Engineer: The target is a CYTH domain-containing protein from Bacteroidota.

Target sequence: MRPFEIKFDFPVASSELKISLNAIAELHHSEPYYRVRDFSLTNGEKNNEHHSVLPDQEIKRIKRNGSYVWVHKDSERESDLSIAIGAGIESRIPKQELNKS

Starting nanobody, numbered sequentially along the chain: QVQLVESGGGSVQAGGSLRLSCAASGYVFDILPMAWFRQAPGKGDERVAVIIKTTGRTNYADSVKGRFTISQDNAKNTVYLQMNSLKPEDTALYYCASRSVYSKNGDYDNWGQGTQVTVSS

Computed backbone of the complex, before any changes:
């Protein structure tokens, strides 16, 4: 699958302190996970000379206890960030396509 | 690895001021929040101030609003807590903390050792 842009809100401190981010997501060519890179603030404000405000993430969607969750690829741990990125991917890719994986 | 080191604690009379510092090493992501917590004798932890360094947005506990100010110096990778109009009930061990990209439920997962603030009548 070709790379695509996502937008998501990351709850950095509380429900009232959220940061809106853009990133580029790309499904890995042979394994069922996404590489997510080039994180930037959505509001168009410059991040000065920096290209990304977060390190690259590897995120996958797995079935756990009868439902799907978004986790970090290697640890399979769910985090506030993996949940937020997952929501961004789901806004771009219909669930029927996600379930084909 | 993030290491957080607090300084600036001490003893002061009520009405006085102190400035706490939290120097971070290994902290690379300004979008993640830093916070000051305190633990008074016989009480649980209280989050007193939060800053998101990239936006400058802050949040304060009601007990310190108007008296405490959290701020940053990006060149020194340091966060400050300016404490004015100190009261005896502000006596506590003050900690700084930060979140990593792996935290869940808003949890802070990097903590300093703390610096003692004692406010006498």
């Amino acid at each position: 699958m070709r790379p695509f842009e996502i937008k998501f809100d990351f709850p950095v401190a509380s429900s009232e302190l959220k940061i809106s981010l853009n990133a580029i997501a790309e499904l890995h060519h042979s394994e069922p996970y996404y590489r997510v890179r080039d994180f930037s603030l959505t509001n168009g404000e410059k991040n000065n000379e920096h290209h990304s405000v977060l390190p690259d993430q590897e995120i996958k969607r797995i079935k756990r206890n009868g439902s799907y969750v978004w986790v970090h690829k290697d640890s399979e741990r769910e985090s506030d960030l993996s949940i937020a990125i997952g929501a961004g991917i789901e806004s771009r890719i219909p669930k029927q396509e996600l379930n084909k994986s | 690895q993030v290491q957080l080191v607090e300084s600036g604690g001490g003893s002061v009379q009520a009405g006085g001021s102190l400035r706490l510092s939290c120097a971070a090493s290994g902290y690379v992501f300004d979008i993640l929040p830093m916070a000051w917590f305190r633990q008074a004798p016989g009480k649980g932890d209280e989050r007193v101030a939060v800053i998101i360094k990239t936006t400058g947005r802050t949040n304060y506990a009601d007990s310190v609003k108007g008296r405490f100010t959290i701020s940053q110096d990006n060149a020194k990778n340091t966060v400050y807590l300016q404490m004015n109009s100190l009261k005896p009930e502000d006596t506590a061990l003050y900690y700084c903390a930060s979140r990593s990209v792996y935290s869940k439920n808003g949890d802070y997962d990097n903590w300093g050792q703390g610096t003692q603030v004692t406010v006498s009548s």

Analyst: Every structure and every effect on binding discussed here is computed rather than measured.

Engineer: What does N105R do in the binder's CDR3?

Analyst: It is expected to reduce affinity. N105 hydrogen-bonds to target D80 through its backbone, and arginine keeps that bond. A positive side chain might seem a natural partner for the aspartate, but no salt bridge appears. The contacts leave the loss unexplained, and the starting design stays.

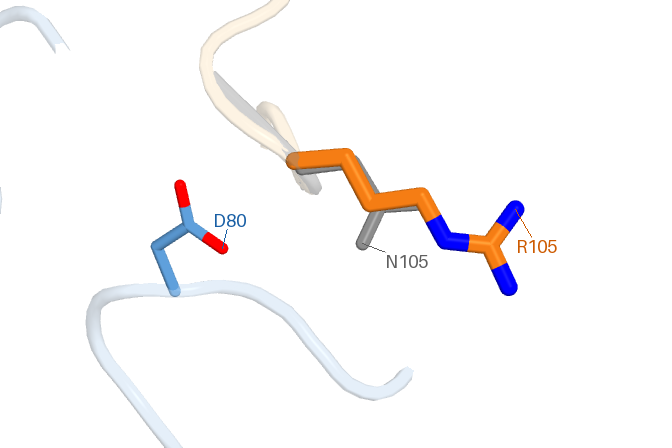
N105R beside target D80, with the old side chain gray, the new one orange and the target's residues blue. Throughout, dashed lines are the polar contacts of just the one model drawn; the text counts only contacts that most of the models share.

Engineer: How about N59Q in CDR2 with V101N in CDR3?

Analyst: That variant ranks lower and is dropped. Q59 gains a contact with target L17, but where V101 rests against target P55 and L81, N101 only grazes its neighbors. A polar amide may suit that nonpolar patch poorly, though the two substitutions cannot be judged separately.

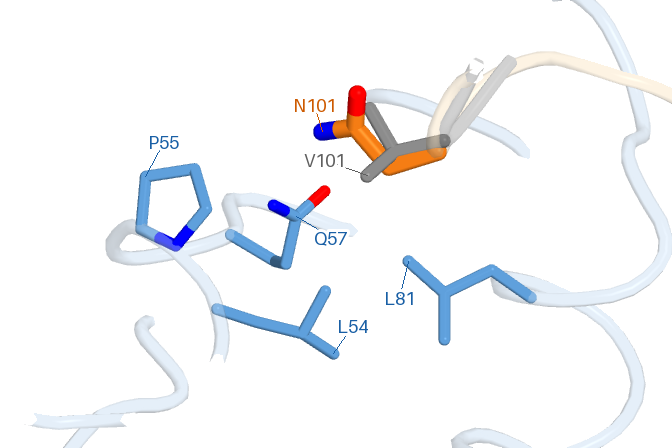
V101N with target L54, P55, Q57 and L81.

Engineer: And I52V in CDR2 with R99Y in CDR3?

Analyst: Computed binding goes up, making this the best design so far. R99 forms a salt bridge with target D80 and hydrogen-bonds to the backbone of P11 and V12. Tyrosine instead lies against target F10, V12, A13 and D80, and hydrogen-bonds to D80. A ring tipped with a hydroxyl plausibly suits a nonpolar surface bordered by an acid.

V52 keeps its contact with target L17, while binder V50, N59 and Y108 pick up target L17, E16 and A13, respectively. Both substitutions carry forward, with neither proven responsible.

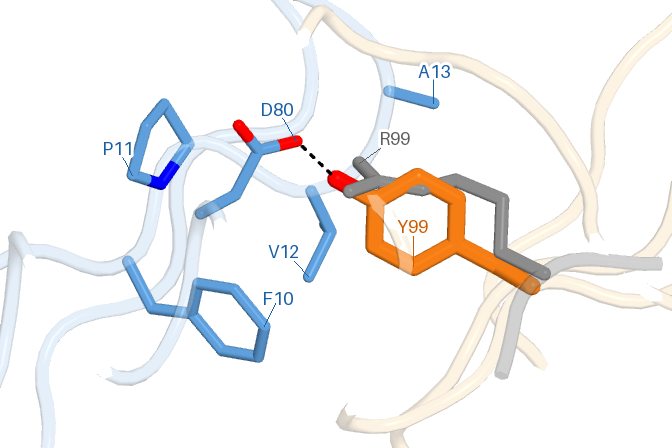
R99Y with target F10, P11, V12, A13 and D80.

Engineer: From there, what happens with V52W and Y99D?

Analyst: Predicted affinity is much lower, so neither is kept. W52 reaches target A13 as well as L17, but D99 gives up the ring's packing and its bond to target D80. Binder V50 and N59 also lose their contacts, although R47 and G106 gain polar ones. An acid near target D80 and a bulky tryptophan could both be costly.

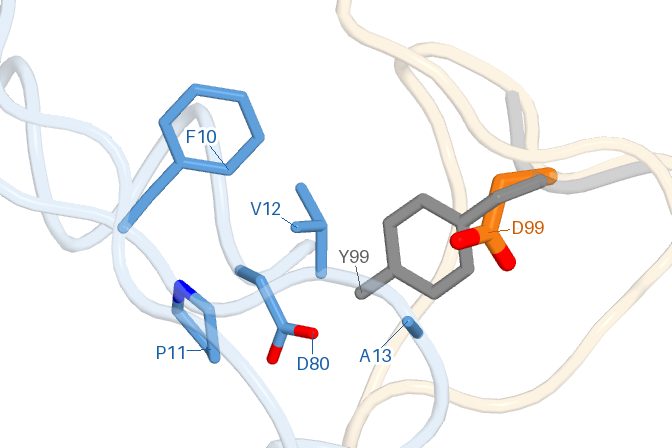
Y99D with target F10, P11, V12, A13 and D80.

Engineer: What about F29D in CDR1 together with N105R?

Analyst: This is a poorer predicted binder, and it is set aside. F29 lies against target L54 and P55, whereas aspartate just brushes P55. R105 retains the backbone bond to target D80, and binder Y99 loses target F10. Lost hydrophobic contact may matter, but N105R already lowers the starting design's rank by itself.

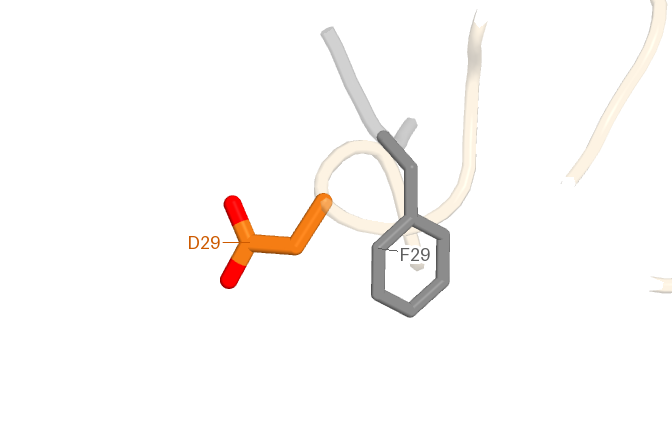
F29D, with the old binder laid onto the new pose and no target residue close enough to draw.

Engineer: Does Y102F in CDR3 change anything?

Analyst: The ranking is about the same. Either ring sits against target H72, and F102 adds a backbone hydrogen bond to target R77. The hydroxyl therefore looks dispensable, but the best design so far keeps its tyrosine.

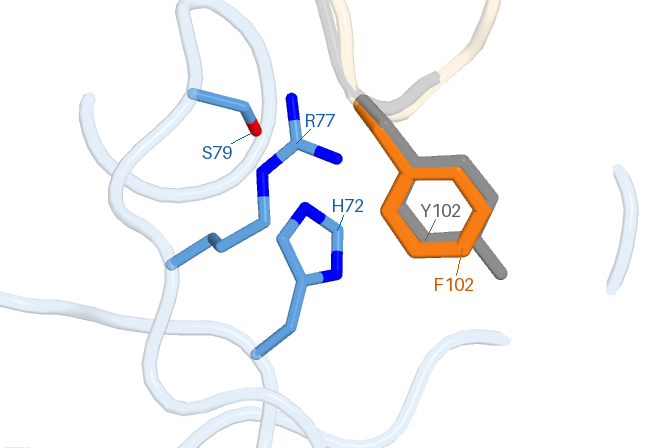
Y102F with target H72, R77 and S79.

Engineer: What do Y99H and V101G do together?

Analyst: Computed binding goes down sharply. H99 still hydrogen-bonds to target D80 but lacks the tyrosine's packing across F10, V12 and A13. G101 makes backbone bonds with target S79 and L81, yet has no side chain to lay against P55 and L81. Hydrogen bonds apparently do not make up for the lost nonpolar contact, and the pair is discarded.

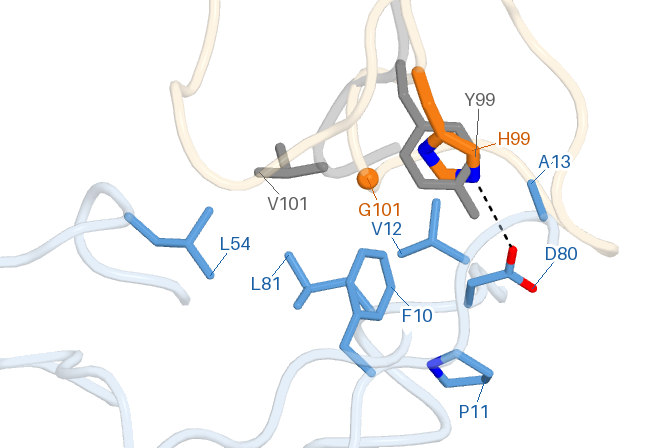
V101G and Y99H with target F10, P11, V12, A13, L54, D80 and L81.

Engineer: And N105R alone, now that V52 and Y99 are in place?

Analyst: It ranks far lower and is not kept. The backbone bond to target D80 persists. Elsewhere, binder L32 loses target L54 and binder Y108 loses target A13, while binder V52 gains target I19, so arginine may shift how the nanobody sits. This also means the earlier loss with F29D cannot be pinned on position 29.

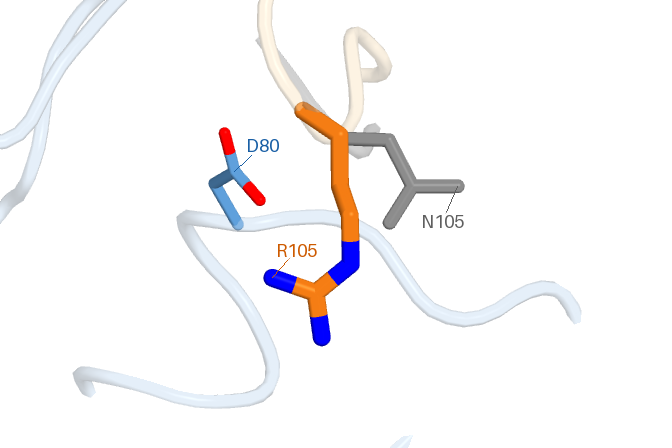
N105R next to target D80.

Engineer: How do P33A in CDR1 and R57S in CDR2 fare?

Analyst: They are expected to enhance affinity, and both join the best design so far. Locally, contacts shrink: A33 only skims target V12, and S57 gives up the arginine's contact with target L17 and its bond to the K18 backbone. Binder F29 and I31 lose contacts too, while V52 gains target V12 and T55 gains target L41. Smaller side chains may let CDR2 settle more favorably, though which substitution matters is unresolved.

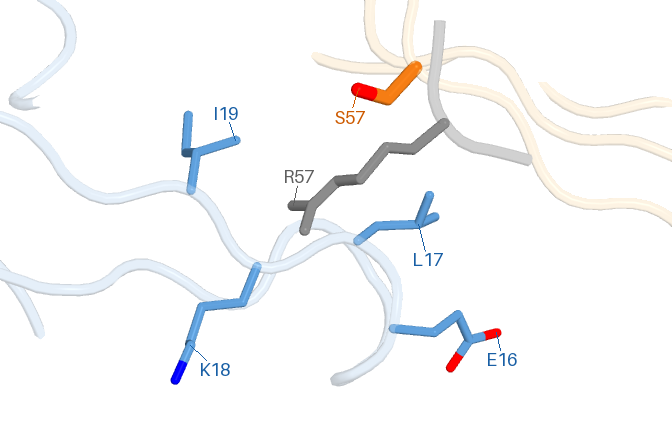
R57S with target E16, L17, K18 and I19.

Engineer: What does N105D do on that background?

Analyst: Predicted affinity is higher, so D105 carries forward. The contacts do not explain why. The backbone bond to target D80 remains, but two negative charges now sit close together, which would normally be unfavorable. Binder Y99 also stops packing against D80, and binder G106 loses its backbone bond to it.

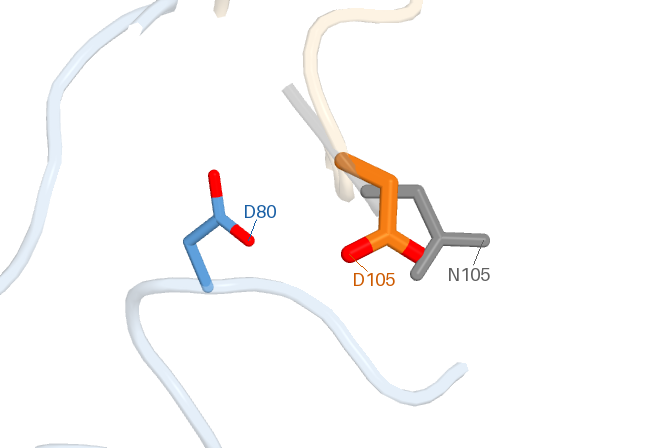
N105D next to target D80.

Engineer: And reversing that charge with D105R?

Analyst: Computed binding goes down, and D105 stays. Arginine removes the like-charge pairing and preserves the backbone bond, but again forms no salt bridge with target D80. Simple charge matching does not account for the preferences at this position.

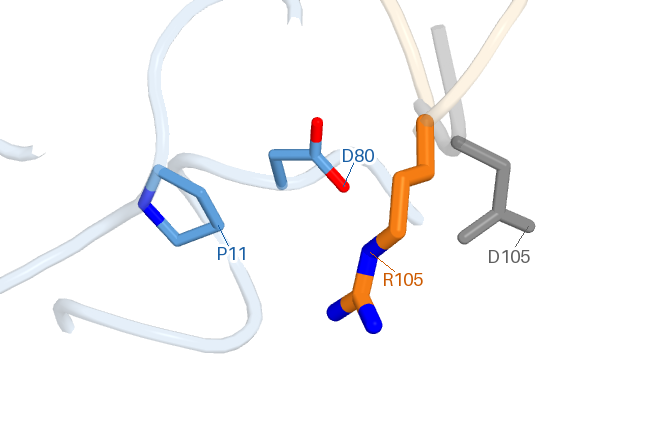
D105R with target P11 and D80.

Engineer: What about L32I in CDR1 with K104R in CDR3?

Analyst: Predicted affinity is essentially unchanged. I32 holds on to target F10 and L54 and adds V12, while R104 stays against target E78 and S79 but loses I83. Both substitutions preserve the side chain's character, which may be why the pair is tolerated. Neither is adopted.

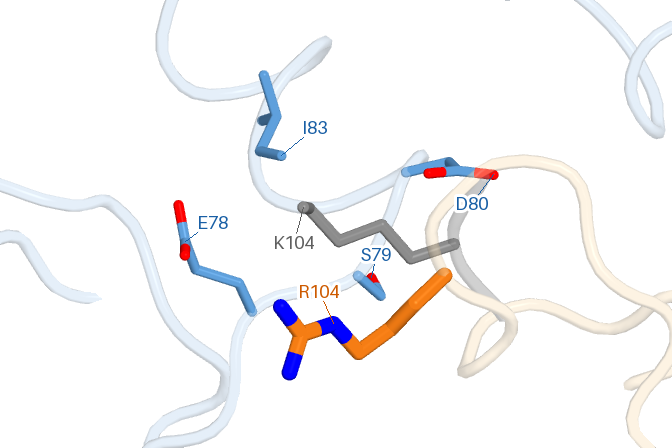
K104R with target E78, S79, D80 and I83.

Engineer: How do T54A and T55N in CDR2 compare?

Analyst: They rank about level with the best design so far, which keeps both threonines. Alanine touches target V53 just as T54 does, suggesting that this contact needs no hydroxyl. N55 retains target L41 but loses I19, with no evident net cost.

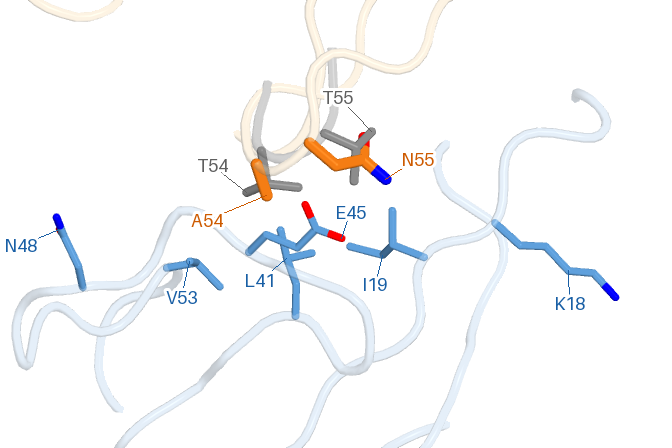
T55N and T54A with target K18, I19, L41, E45, N48 and V53.

Engineer: What happens with A33G and Y102P?

Analyst: The variant is a far poorer predicted binder and is rejected. Beforehand, A33 lightly touches target V12 and Y102 rests on target H72. Afterward, the nanobody cannot be placed reliably, so its new contacts are unknown. Proline removes the aromatic ring and constrains the backbone, while glycine loosens it, and either could disturb a binding loop.

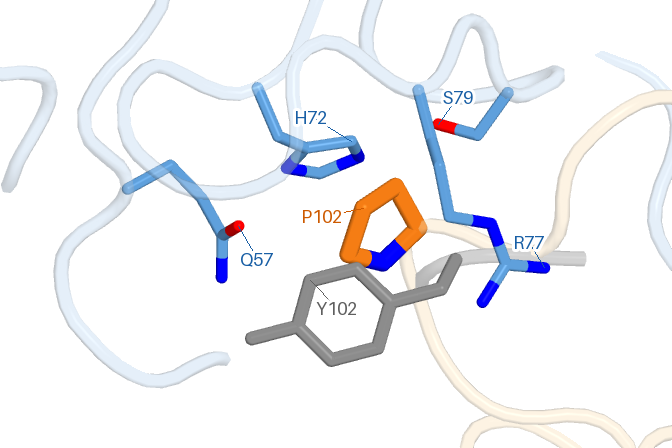
Y102P, with the variant laid onto the earlier design's pose, beside target Q57, H72, R77 and S79.

Engineer: And V101G with G106P, both in CDR3?

Analyst: These are expected to reduce affinity greatly, so neither stays. G101 makes backbone bonds to target S79, D80 and L81, but loses the valine's packing against L81 and its bond to H72. P106 bonds through its backbone to target S14, where glycine only grazes A13. Every variant replacing V101 ranks lower, which suggests that its side chain matters, although each carries a second substitution.

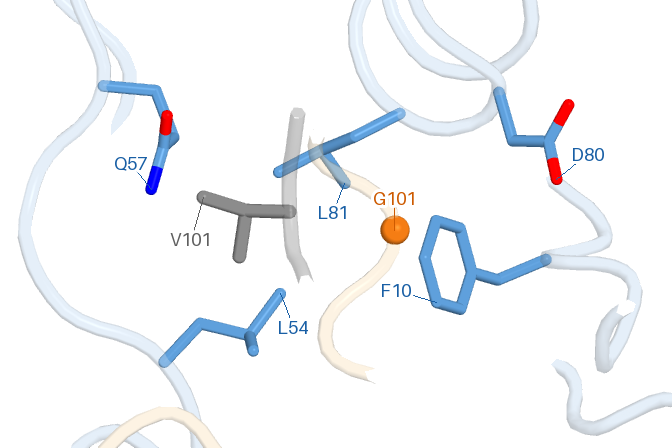
V101G with target F10, L54, Q57, D80 and L81.

Engineer: What about A33W with Y102D?

Analyst: That pair ranks far lower and is dropped as well. No trustworthy arrangement of the complex emerges, so any explanation is tentative. Tryptophan may be too large for the space beside target V12, and aspartate puts a charge in place of the ring that lies on target H72.

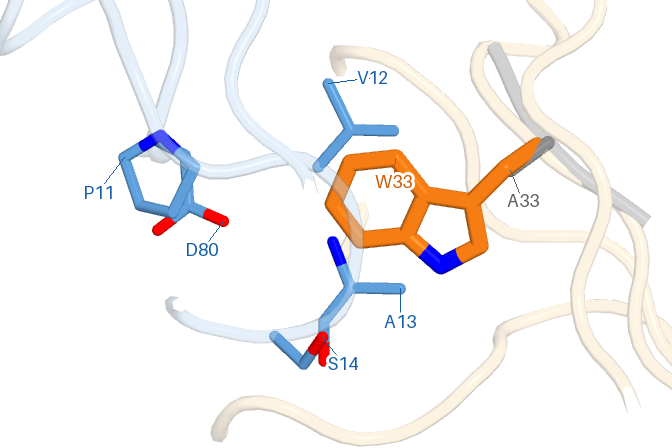
A33W, with the variant laid onto the earlier design's pose, beside target P11, V12, A13, S14 and D80.

Engineer: How does V52I with S57N do in CDR2?

Analyst: Computed binding holds about steady. Isoleucine keeps target V12 and L17 and extends to I19, while N57, like serine, scarcely reaches target L17. The extra contact brings no clear benefit, so the best design so far stands.

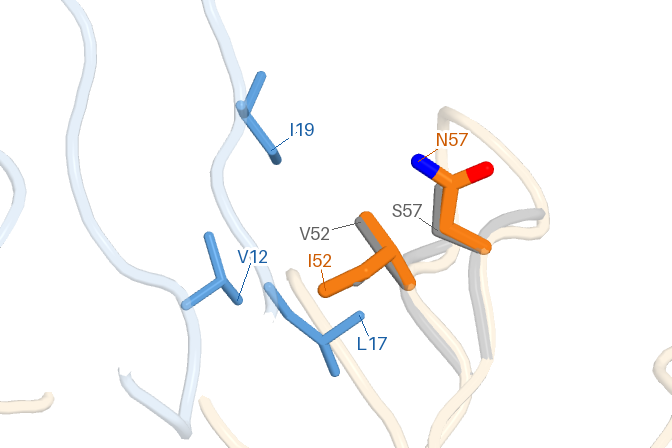
V52I and S57N with target V12, L17 and I19.

Engineer: And V52I with S57K?

Analyst: Again the rank hardly moves, and the pair is not adopted. I52 makes the same contacts as in the previous variant, and K57 only brushes target K18. Position 57 seems to contribute little with serine, asparagine or lysine.

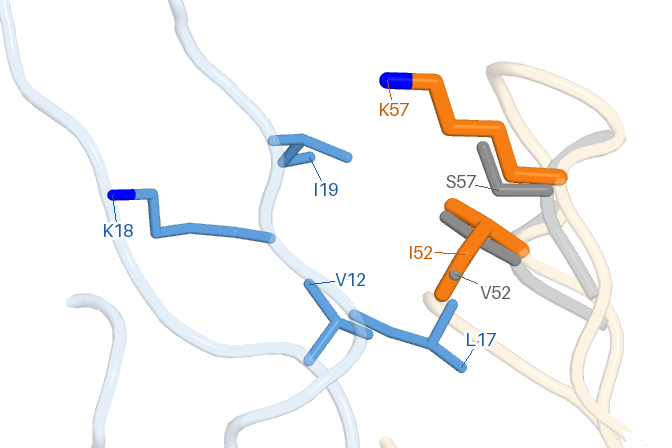
V52I and S57K with target V12, L17, K18 and I19.

Engineer: Which design is best overall?

Analyst: The one carrying P33A, I52V, R57S, R99Y and N105D. It ranks far higher than the start, and its interface is predicted with confidence.

Its sequence is: QVQLVESGGGSVQAGGSLRLSCAASGYVFDILAMAWFRQAPGKGDERVAVIVKTTGSTNYADSVKGRFTISQDNAKNTVYLQMNSLKPEDTALYYCASYSVYSKDGDYDNWGQGTQVTVSS

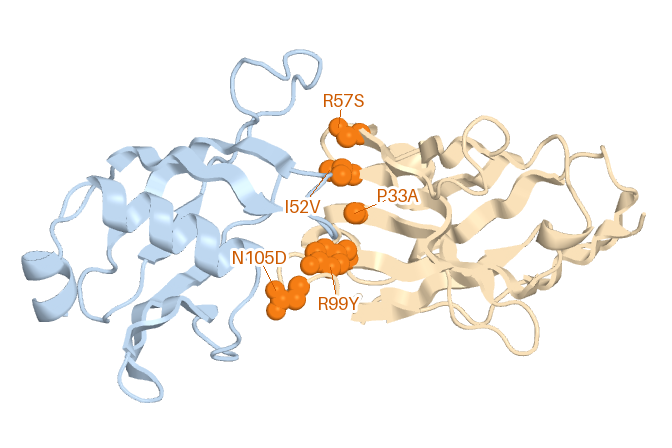
The whole final complex, with the target pale blue, the binder pale orange and the side chains that differ from the start as orange spheres.

Engineer: So what does this target want from a binder?

Analyst: The predictions favor a CDR3 that combines packing with backbone hydrogen bonds. That means tyrosine at 99 to cover target V12 and A13 and bond to D80, valine at 101 against target L81, and tyrosine or phenylalanine at 102 on target H72. Lysine or arginine at 104 lies along target E78 and S79, and the backbones of 103 and 105 bond to target D80. Aspartate is favored at 105 despite the neighboring acid.

In the other loops, they favor medium aliphatic side chains at 32, facing target F10 and L54, and at 50 and 52, around target L17. Alanine at 33 paired with serine at 57 does well, and positions 54, 55 and 57 accept some variety.

The clearest thing to avoid is arginine at 105. On the less direct evidence of paired substitutions, the predictions also disfavor aspartate or histidine at 99, glycine or asparagine at 101, loss of the aromatic ring at 102, proline at 106, tryptophan at 52, and glycine or tryptophan at 33.